User: A single tryptophan lies among the strands that form this site on a DUF3127 domain-containing protein from Chitinophagaceae.

The target is: MNKALQIIQQKINTIQSGLLRFTQKDDRVSLQVKASAGGDCSFDCVTEEEVRGLQDKEVKLVQRYKDDYIYITGKVEAVVKNKKTVISILILKACWFVRESEGSMTWLKEKQVYELEANRSLRMAS

The starting design, a helical minibinder, is: DLDELEKKLKKMTFEEVKKFLENFIKESDKFLAENPDLSKKDRKKAKFDFQEVLVVIFEVLFDHMN

Folding the sequences together gives this model.
């Protein structure tokens, strides 16, 4: 696992909750979620709200912990409903931003990582 | 309105959107610091609203990369 991917995984693992955003019938839908355990390039979200039609949908997640922001674009791989709904998400792109430093962003794309550039620049690496 | 915000941000350059993001984070942090007496519910609502705006800003940043 390269360093950028490790950094993104560490940030995801420290984030407990966030906003899951997706489009349904041309409307923006936002869902408050809690994070749970995930795999190398995936994570689970837990919600008590009823959700429909999320399978295979592209979703976006924003979370903040202290001075870190993480933004994820992902694809829903599974939705398992019991007393709570667990949404399993494959990470397609990810970025984190640290407010107190010069700003650093790292992107993941389908298990590839973007190289981080200083001064809040975004770089894509395949 | 988030749709109107998105339209305005899409007219900006990538660097202008980054500055907008930095200013938005500063303003939202300032709001929370200046209102320590907010109820737990009102504070949670404000944070939710700020996160909704953040998603739009990050969406536009990603679009500018393409």
């Amino acid at each position: 696992m390269n360093k950028a991917l490790q950094i993104i995984q560490q940030k995801i693992n420290t984030i407990q909750s966030g906003l899951l955003r997706f489009t349904q019938k041309d409307d923006r839908v936002s869902l408050q979620v809690k994070a749970s355990a995930g795999g190398d390039c995936s994570f689970d979200c837990v919600t008590e709200e009823e959700v429909r039609g999320l399978q295979d949908k592209e979703v976006k997640l924003v979370q903040r912990y202290k001075d870190d922001y993480i933004y994820i674009t992902g694809k829903v791989e599974a939705v398992v409903k019991n007393k709570k709904t667990v949404i399993s998400i494959l990470i397609l792109k990810a970025c984190w931003f640290v407010r107190e430093s010069e700003g650093s962003m790292t992107w993941l794309k389908e298990k590839q990582v973007y190289e981080l550039e200083a001064n809040r620049s975004l770089r894509m690496a395949s | 309105d988030l749709d109107e915000l998105e339209k305005k941000l899409k007219k900006m350059t990538f660097e202008e959107v980054k500055k907008f993001l930095e200013n938005f984070i500063k303003e939202s942090d300032k709001f929370l610091a200046e209102n320590p007496d907010l109820s737990k519910k009102d504070r949670k609502k404000a944070k939710f609203d700020f996160q909704e705006v953040l998603v739009v800003i990050f969406e536009v940043l990603f679009d500018h990369m393409n």

How do they meet?

Reply: Every structure and every effect on binding here comes from computation, not experiment. Binder helix 1 offers Asp3 and Glu6 to target Arg28, and helix 2 pairs Asp29 with target Arg64 and Arg99. Helix 3 lies across the strands, covering target Leu19, Val62, Tyr69 and Tyr71.

User: What does L2R+M65V do?

Reply: It is predicted to weaken binding, so the starting design remains the current lead. Binder Leu2 in helix 1 only grazes target Arg21, and Met65 in helix 3 has no stable partner. The variant cannot be placed confidently, and those sparse contacts do not explain why.

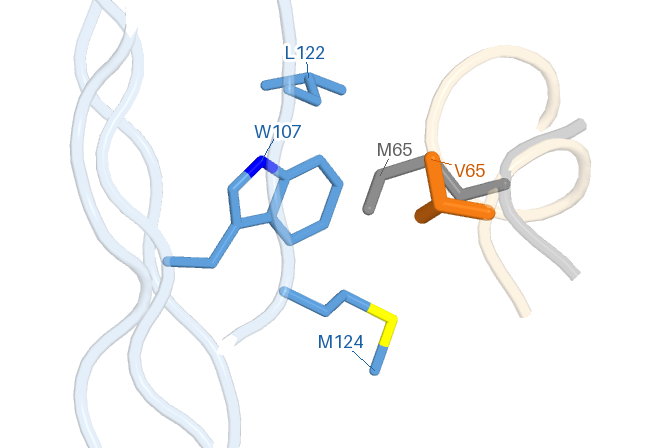
M65V overlaid on the earlier pose near target Trp107, Leu122 and Met124, with the old side chain gray, the new one orange and target residues blue. Throughout, dashed lines are the polar contacts of just the one model drawn; some don't hold up in repeat predictions, and the text doesn't count them.

User: And F48Y+E59Q, in helix 3?

Reply: Predicted binding is essentially unchanged, and neither swap is kept. Binder Tyr48 still covers target Leu19 but trades Ser30 for Gln32. Gln59 rests against target Lys60 without the glutamate's salt bridges to Arg28 and Lys60. A new hydrogen bond from binder Asn66 to target Lys93 may compensate.

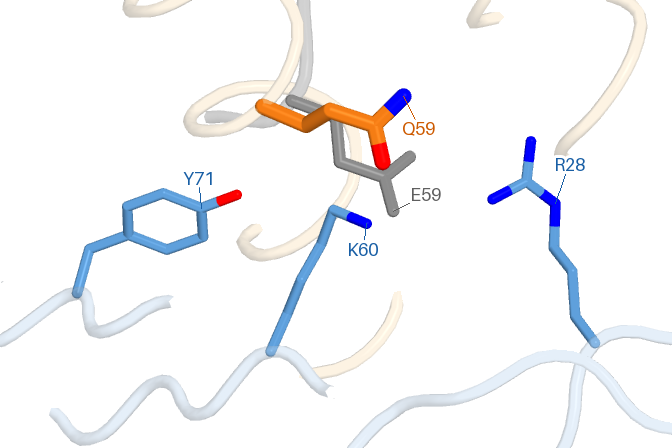
E59Q with target Arg28, Lys60 and Tyr71.

User: How about Q51L+E59R?

Reply: The calculation disfavors it, and no reliable pose emerges. In the current lead, binder Gln51 touches target Leu19, while Glu59 pairs with target Arg28 and Lys60. An arginine could be repelled there, though Leu51 may also contribute.

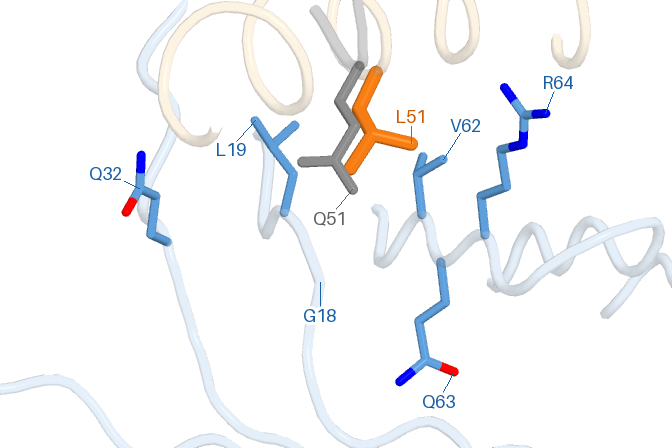
Q51L with target Leu19, Gln32, Val62 and Arg64.

User: What happens with D29R+F62Y?

Reply: The modelled interface deteriorates. Binder Arg29 puts positive charge beside target Arg64 and Arg99, where aspartate makes salt bridges, a likely cost. In helix 3, Tyr62 keeps the phenylalanine's contact with target Tyr71, leaves Cys95 and hydrogen-bonds to Lys93 and Glu115, but the pair is dropped.

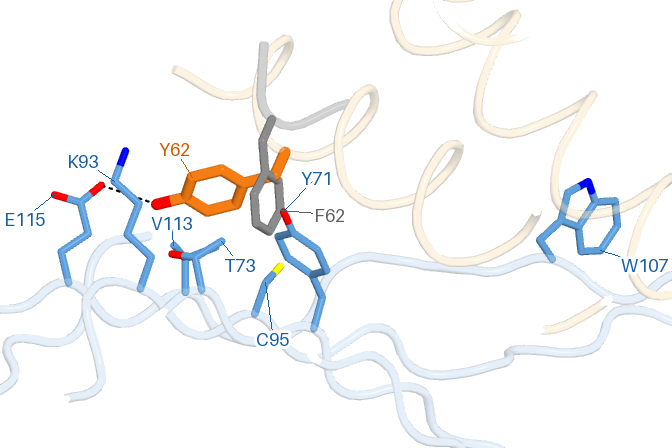
F62Y with target Tyr71, Lys93, Cys95 and Glu115.

User: What about F14Y alone, in helix 2?

Reply: It is predicted to strengthen binding and becomes the current lead. Binder Phe14 has no lasting target contact, whereas tyrosine's hydroxyl hydrogen-bonds to target Glu110. Binder Lys18 also gains a bond to the backbone of target Leu108, and Ile25 meets its side chain, suggesting a better anchored helix.

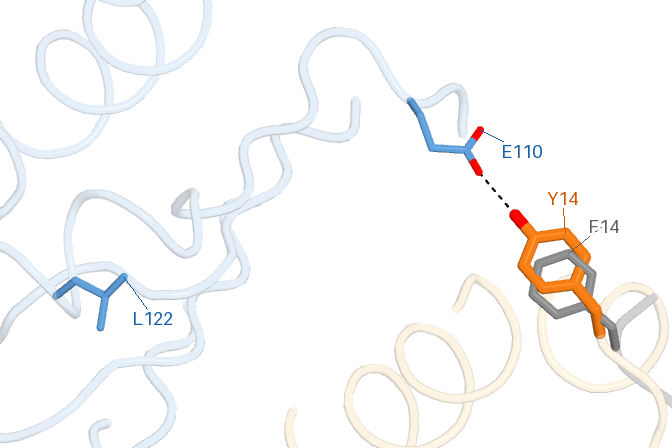
F14Y with target Glu110 and Leu122.

User: How does E6N+I25Y compare?

Reply: It scores far below the current lead, with no trustworthy pose. Asparagine lacks the charge that pairs binder Glu6 with target Arg28. Binder Ile25 nestles against target Tyr69, Arg99 and Leu108, where tyrosine may be too bulky. Either swap could be responsible.

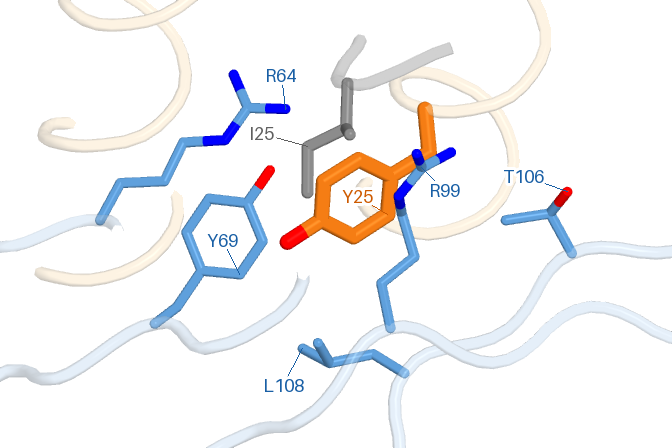
I25Y with target Arg64, Tyr69, Arg99 and Leu108.

User: And L21H+V55L?

Reply: Predicted binding is improved, and both swaps join the current lead. In helix 2, His21 keeps the leucine's contact with target Leu108, adds Arg99 and hydrogen-bonds to Tyr69. In helix 3, the longer Leu55 reaches beyond target Arg21 and Val62 to Leu19 and Tyr71.

Binder Glu22 now engages target Arg99 and Thr106, while Asp29 releases Arg99 and Ile25 leaves Tyr69 and Leu108. The credit cannot be split between the swaps.

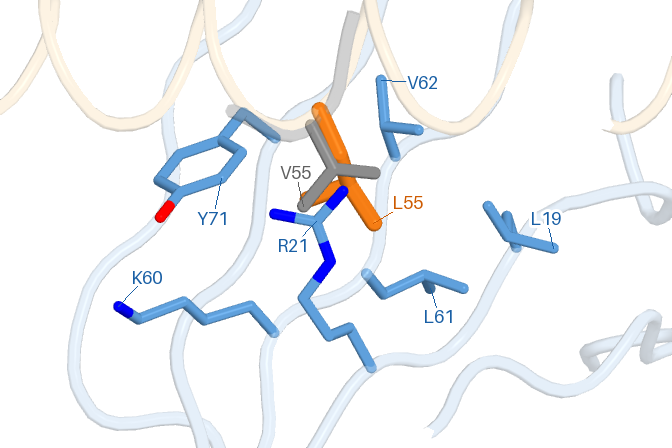
V55L with target Leu19, Arg21, Val62 and Tyr71.

User: What does L2I+K18M give?

Reply: Predicted binding is reduced. Binder Ile2 leans on target Arg28 as Leu2 now does. Met18 lies along target Arg99, Thr106, Trp107 and Leu108, but lacks lysine's salt bridge to Glu110 and hydrogen bond to the Leu108 backbone. Binder Tyr14 also leaves Glu110. Extra packing apparently does not replace these polar links.

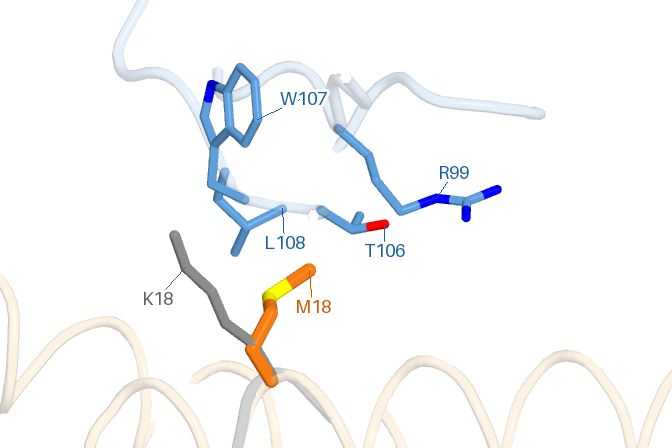
K18M with target Arg99, Thr106, Trp107 and Leu108, the old binder overlaid on the new pose.

User: What about Q51G+F62S, in helix 3?

Reply: The modelled interface improves, making this the current lead. Binder Gly51 only brushes target Leu19, which glutamine rests against. Ser62 keeps target Tyr71, gives up the ring's packing on Lys93, Cys95 and Val113, and hydrogen-bonds to Lys93 through both side chain and backbone. Those bonds may help, but with packing lost, the contacts only partly explain the gain.

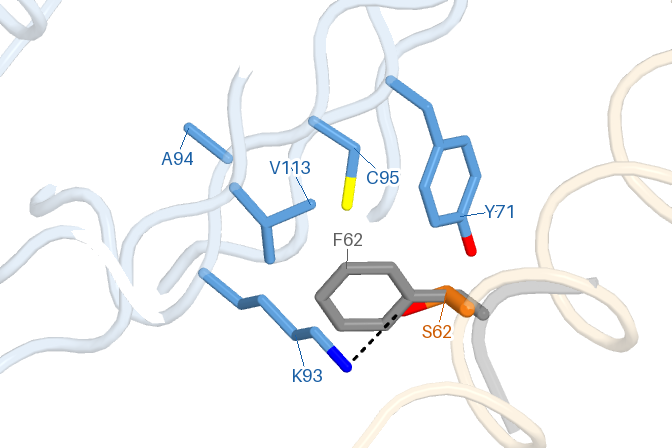
F62S with target Tyr71, Lys93, Cys95 and Val113.

User: And V56E+E59S, on the same helix?

Reply: The calculation favors it, and both swaps are carried forward. Binder Val56 hardly reaches target Arg21 and Arg28, whereas Glu56 forms salt bridges with both. Ser59 hydrogen-bonds to target Lys60, replacing the glutamate's bridges to Arg21 and Lys60. Binder Glu52 also pairs with Arg21. The negative charge seems better placed one turn earlier.

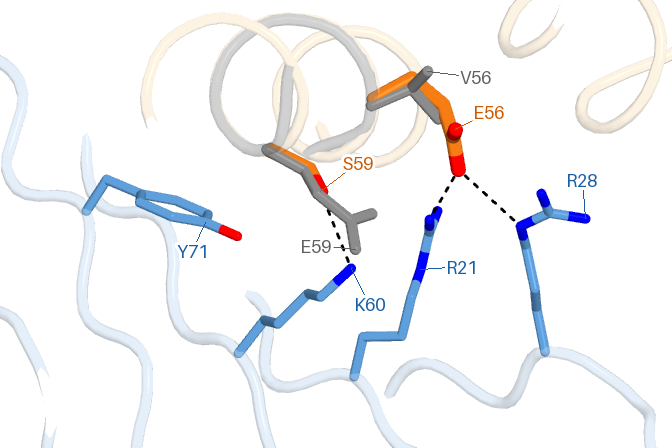
V56E+E59S with target Arg21, Arg28, Lys60 and Tyr71.

User: How does L2Q+K18F fare?

Reply: It is predicted to weaken binding sharply. Binder Gln2 largely loses leucine's contact with target Arg28. Phe18 lies against target Thr106, Trp107 and Leu108, but like methionine cannot supply lysine's bonds to Glu110 and the Leu108 backbone. Both losses may count.

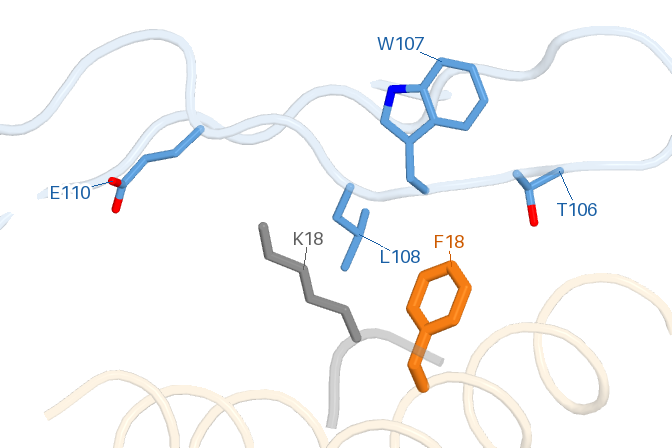
K18F with target Thr106, Trp107, Leu108 and Glu110.

User: What about L2A+E22Q?

Reply: The calculation strongly disfavors it. Binder Ala2 still touches target Arg28. In helix 2, Gln22 keeps the hydrogen bond to target Thr106 but loses glutamate's salt bridge to Arg99 and its bond to the Leu108 backbone. Binder Asp29 regains Arg99, apparently without making up the loss. The charge probably matters, though Ala2 is not cleared.

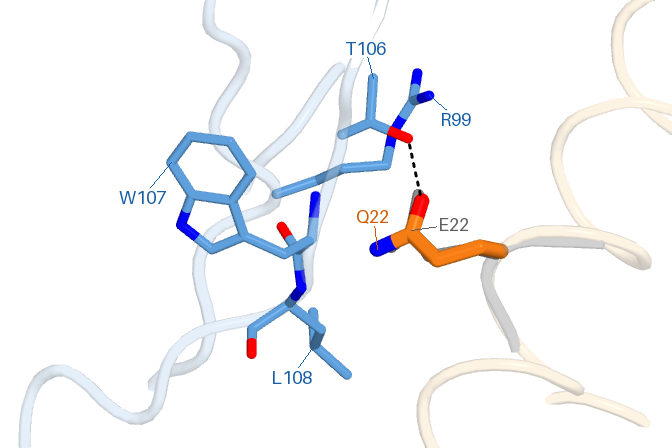
E22Q with target Arg99, Thr106, Trp107 and Leu108.

User: And K18G+E56I?

Reply: Predicted binding is greatly reduced. Binder Gly18 loses all of lysine's stable contacts, and Tyr14 lets go of target Glu110. Ile56 merely skims target Arg21 and Arg28, which glutamate bridges. Each swap removes charge pairing, and glycine may also loosen helix 2.

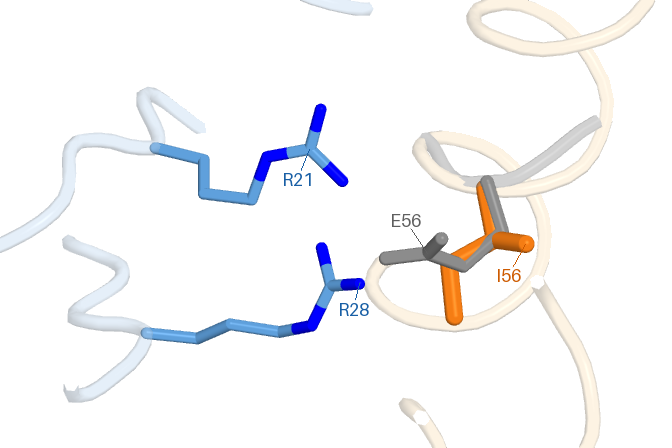
E56I with target Arg21 and Arg28.

User: What does E22L+S59E do?

Reply: The modelled interface deteriorates markedly. Binder Leu22 still touches target Thr106 and Trp107 but has none of glutamate's polar bonds. Binder Tyr14 loses target Glu110, and Lys18 loses the Leu108 backbone. Glu59 turns serine's hydrogen bond with target Lys60 into a salt bridge, so the disruption along helix 2 looks the likelier cause.

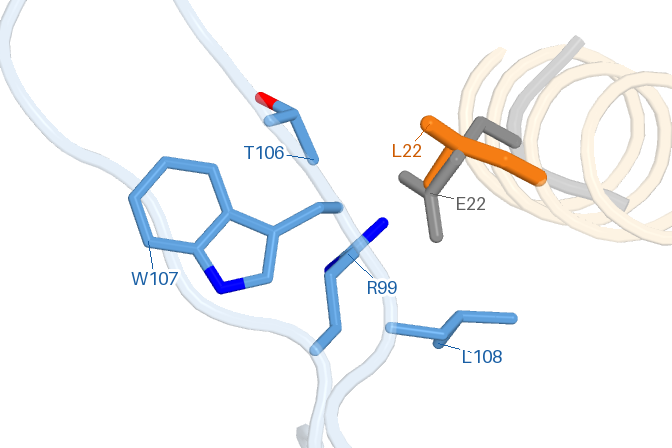
E22L with target Arg99, Thr106, Trp107 and Leu108.

User: How about K18F+F48S?

Reply: It scores well below the current lead, by a large margin. Binder Phe18 again trades polar bonds for packing around target Trp107, and Tyr14 loses target Glu110. Ser48 touches target Gln32 instead of covering Leu19 and Ser30. Both Phe18 variants fare poorly, which casts suspicion on that swap without isolating it.

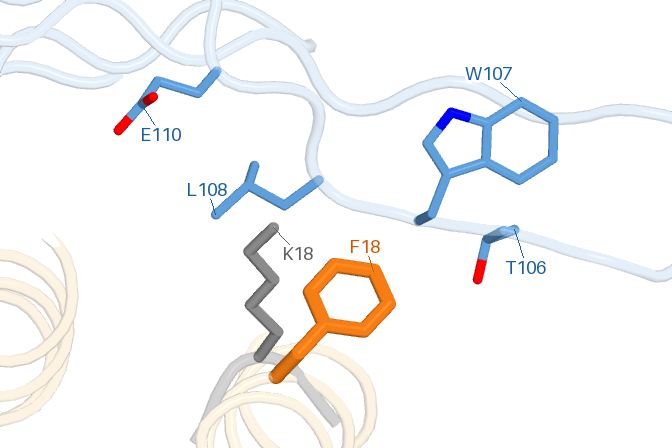
K18F with target Thr106, Trp107, Leu108 and Glu110.

User: And E22P alone?

Reply: This swap is predicted to weaken binding severely. Binder Pro22 keeps only the contact with target Trp107, losing the bonds to Arg99, Thr106 and Leu108. Proline may also distort helix 2, which could explain why binder Tyr14 loses its bond to target Glu110, and Leu2 and Asp3 leave target Arg28.

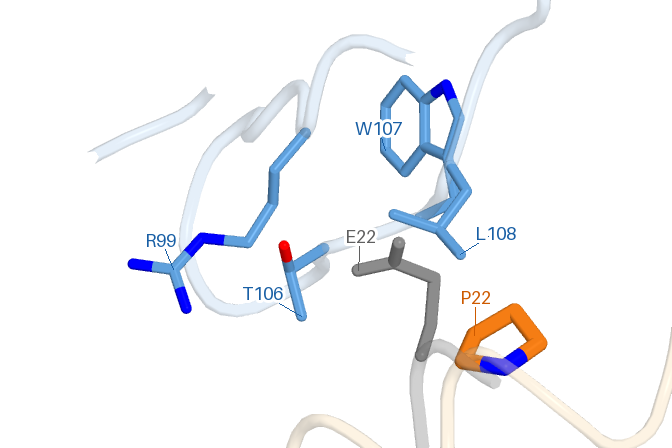
E22P with target Arg99, Thr106, Trp107 and Leu108.

User: Which design comes out best?

Reply: The one carrying F14Y+L21H+Q51G+V55L+V56E+E59S+F62S scores far above the start, with a confidently predicted interface.

Its sequence is: DLDELEKKLKKMTYEEVKKFHENFIKESDKFLAENPDLSKKDRKKAKFDFGEVLLEIFSVLSDHMN

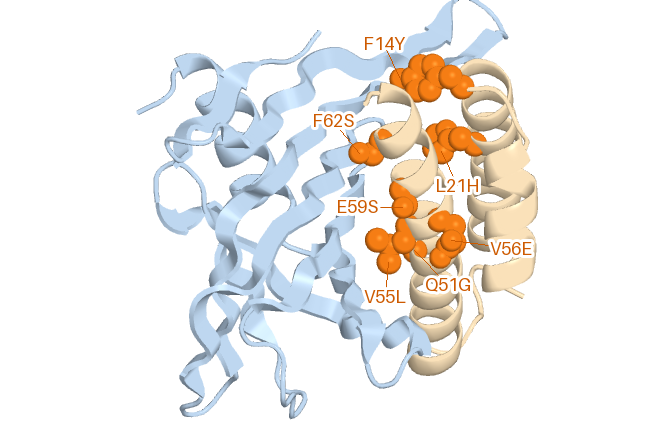
The final complex, with the target pale blue, the binder pale orange and side chains that differ from the start as orange spheres.

User: What does this target want from a binder?

Reply: The predictions favor acids facing its arginines: binder Asp3 and Glu6 at Arg28, Glu52 at Arg21, Glu56 at both, Glu22 at Arg99 and Asp29 at Arg64. They also favor hydrogen bonding from helix 2, with Tyr14 and Lys18 holding target Glu110, Lys18 and Glu22 meeting the target Leu108 backbone, and His21 reaching target Tyr69.

On helix 3, they favor hydrophobic Phe48, Leu55 and Phe58 over the target's Leu19, Val62, Tyr69 and Tyr71 patch, with small polar Ser59 and Ser62 beside target Lys60 and Lys93.

They disfavor variants that put arginine at binder positions 29 or 59, tyrosine at 25, or uncharged residues in place of Lys18, Glu22 or Glu56, especially proline at 22. Most swaps come in pairs, so the preferences at single positions remain inferences.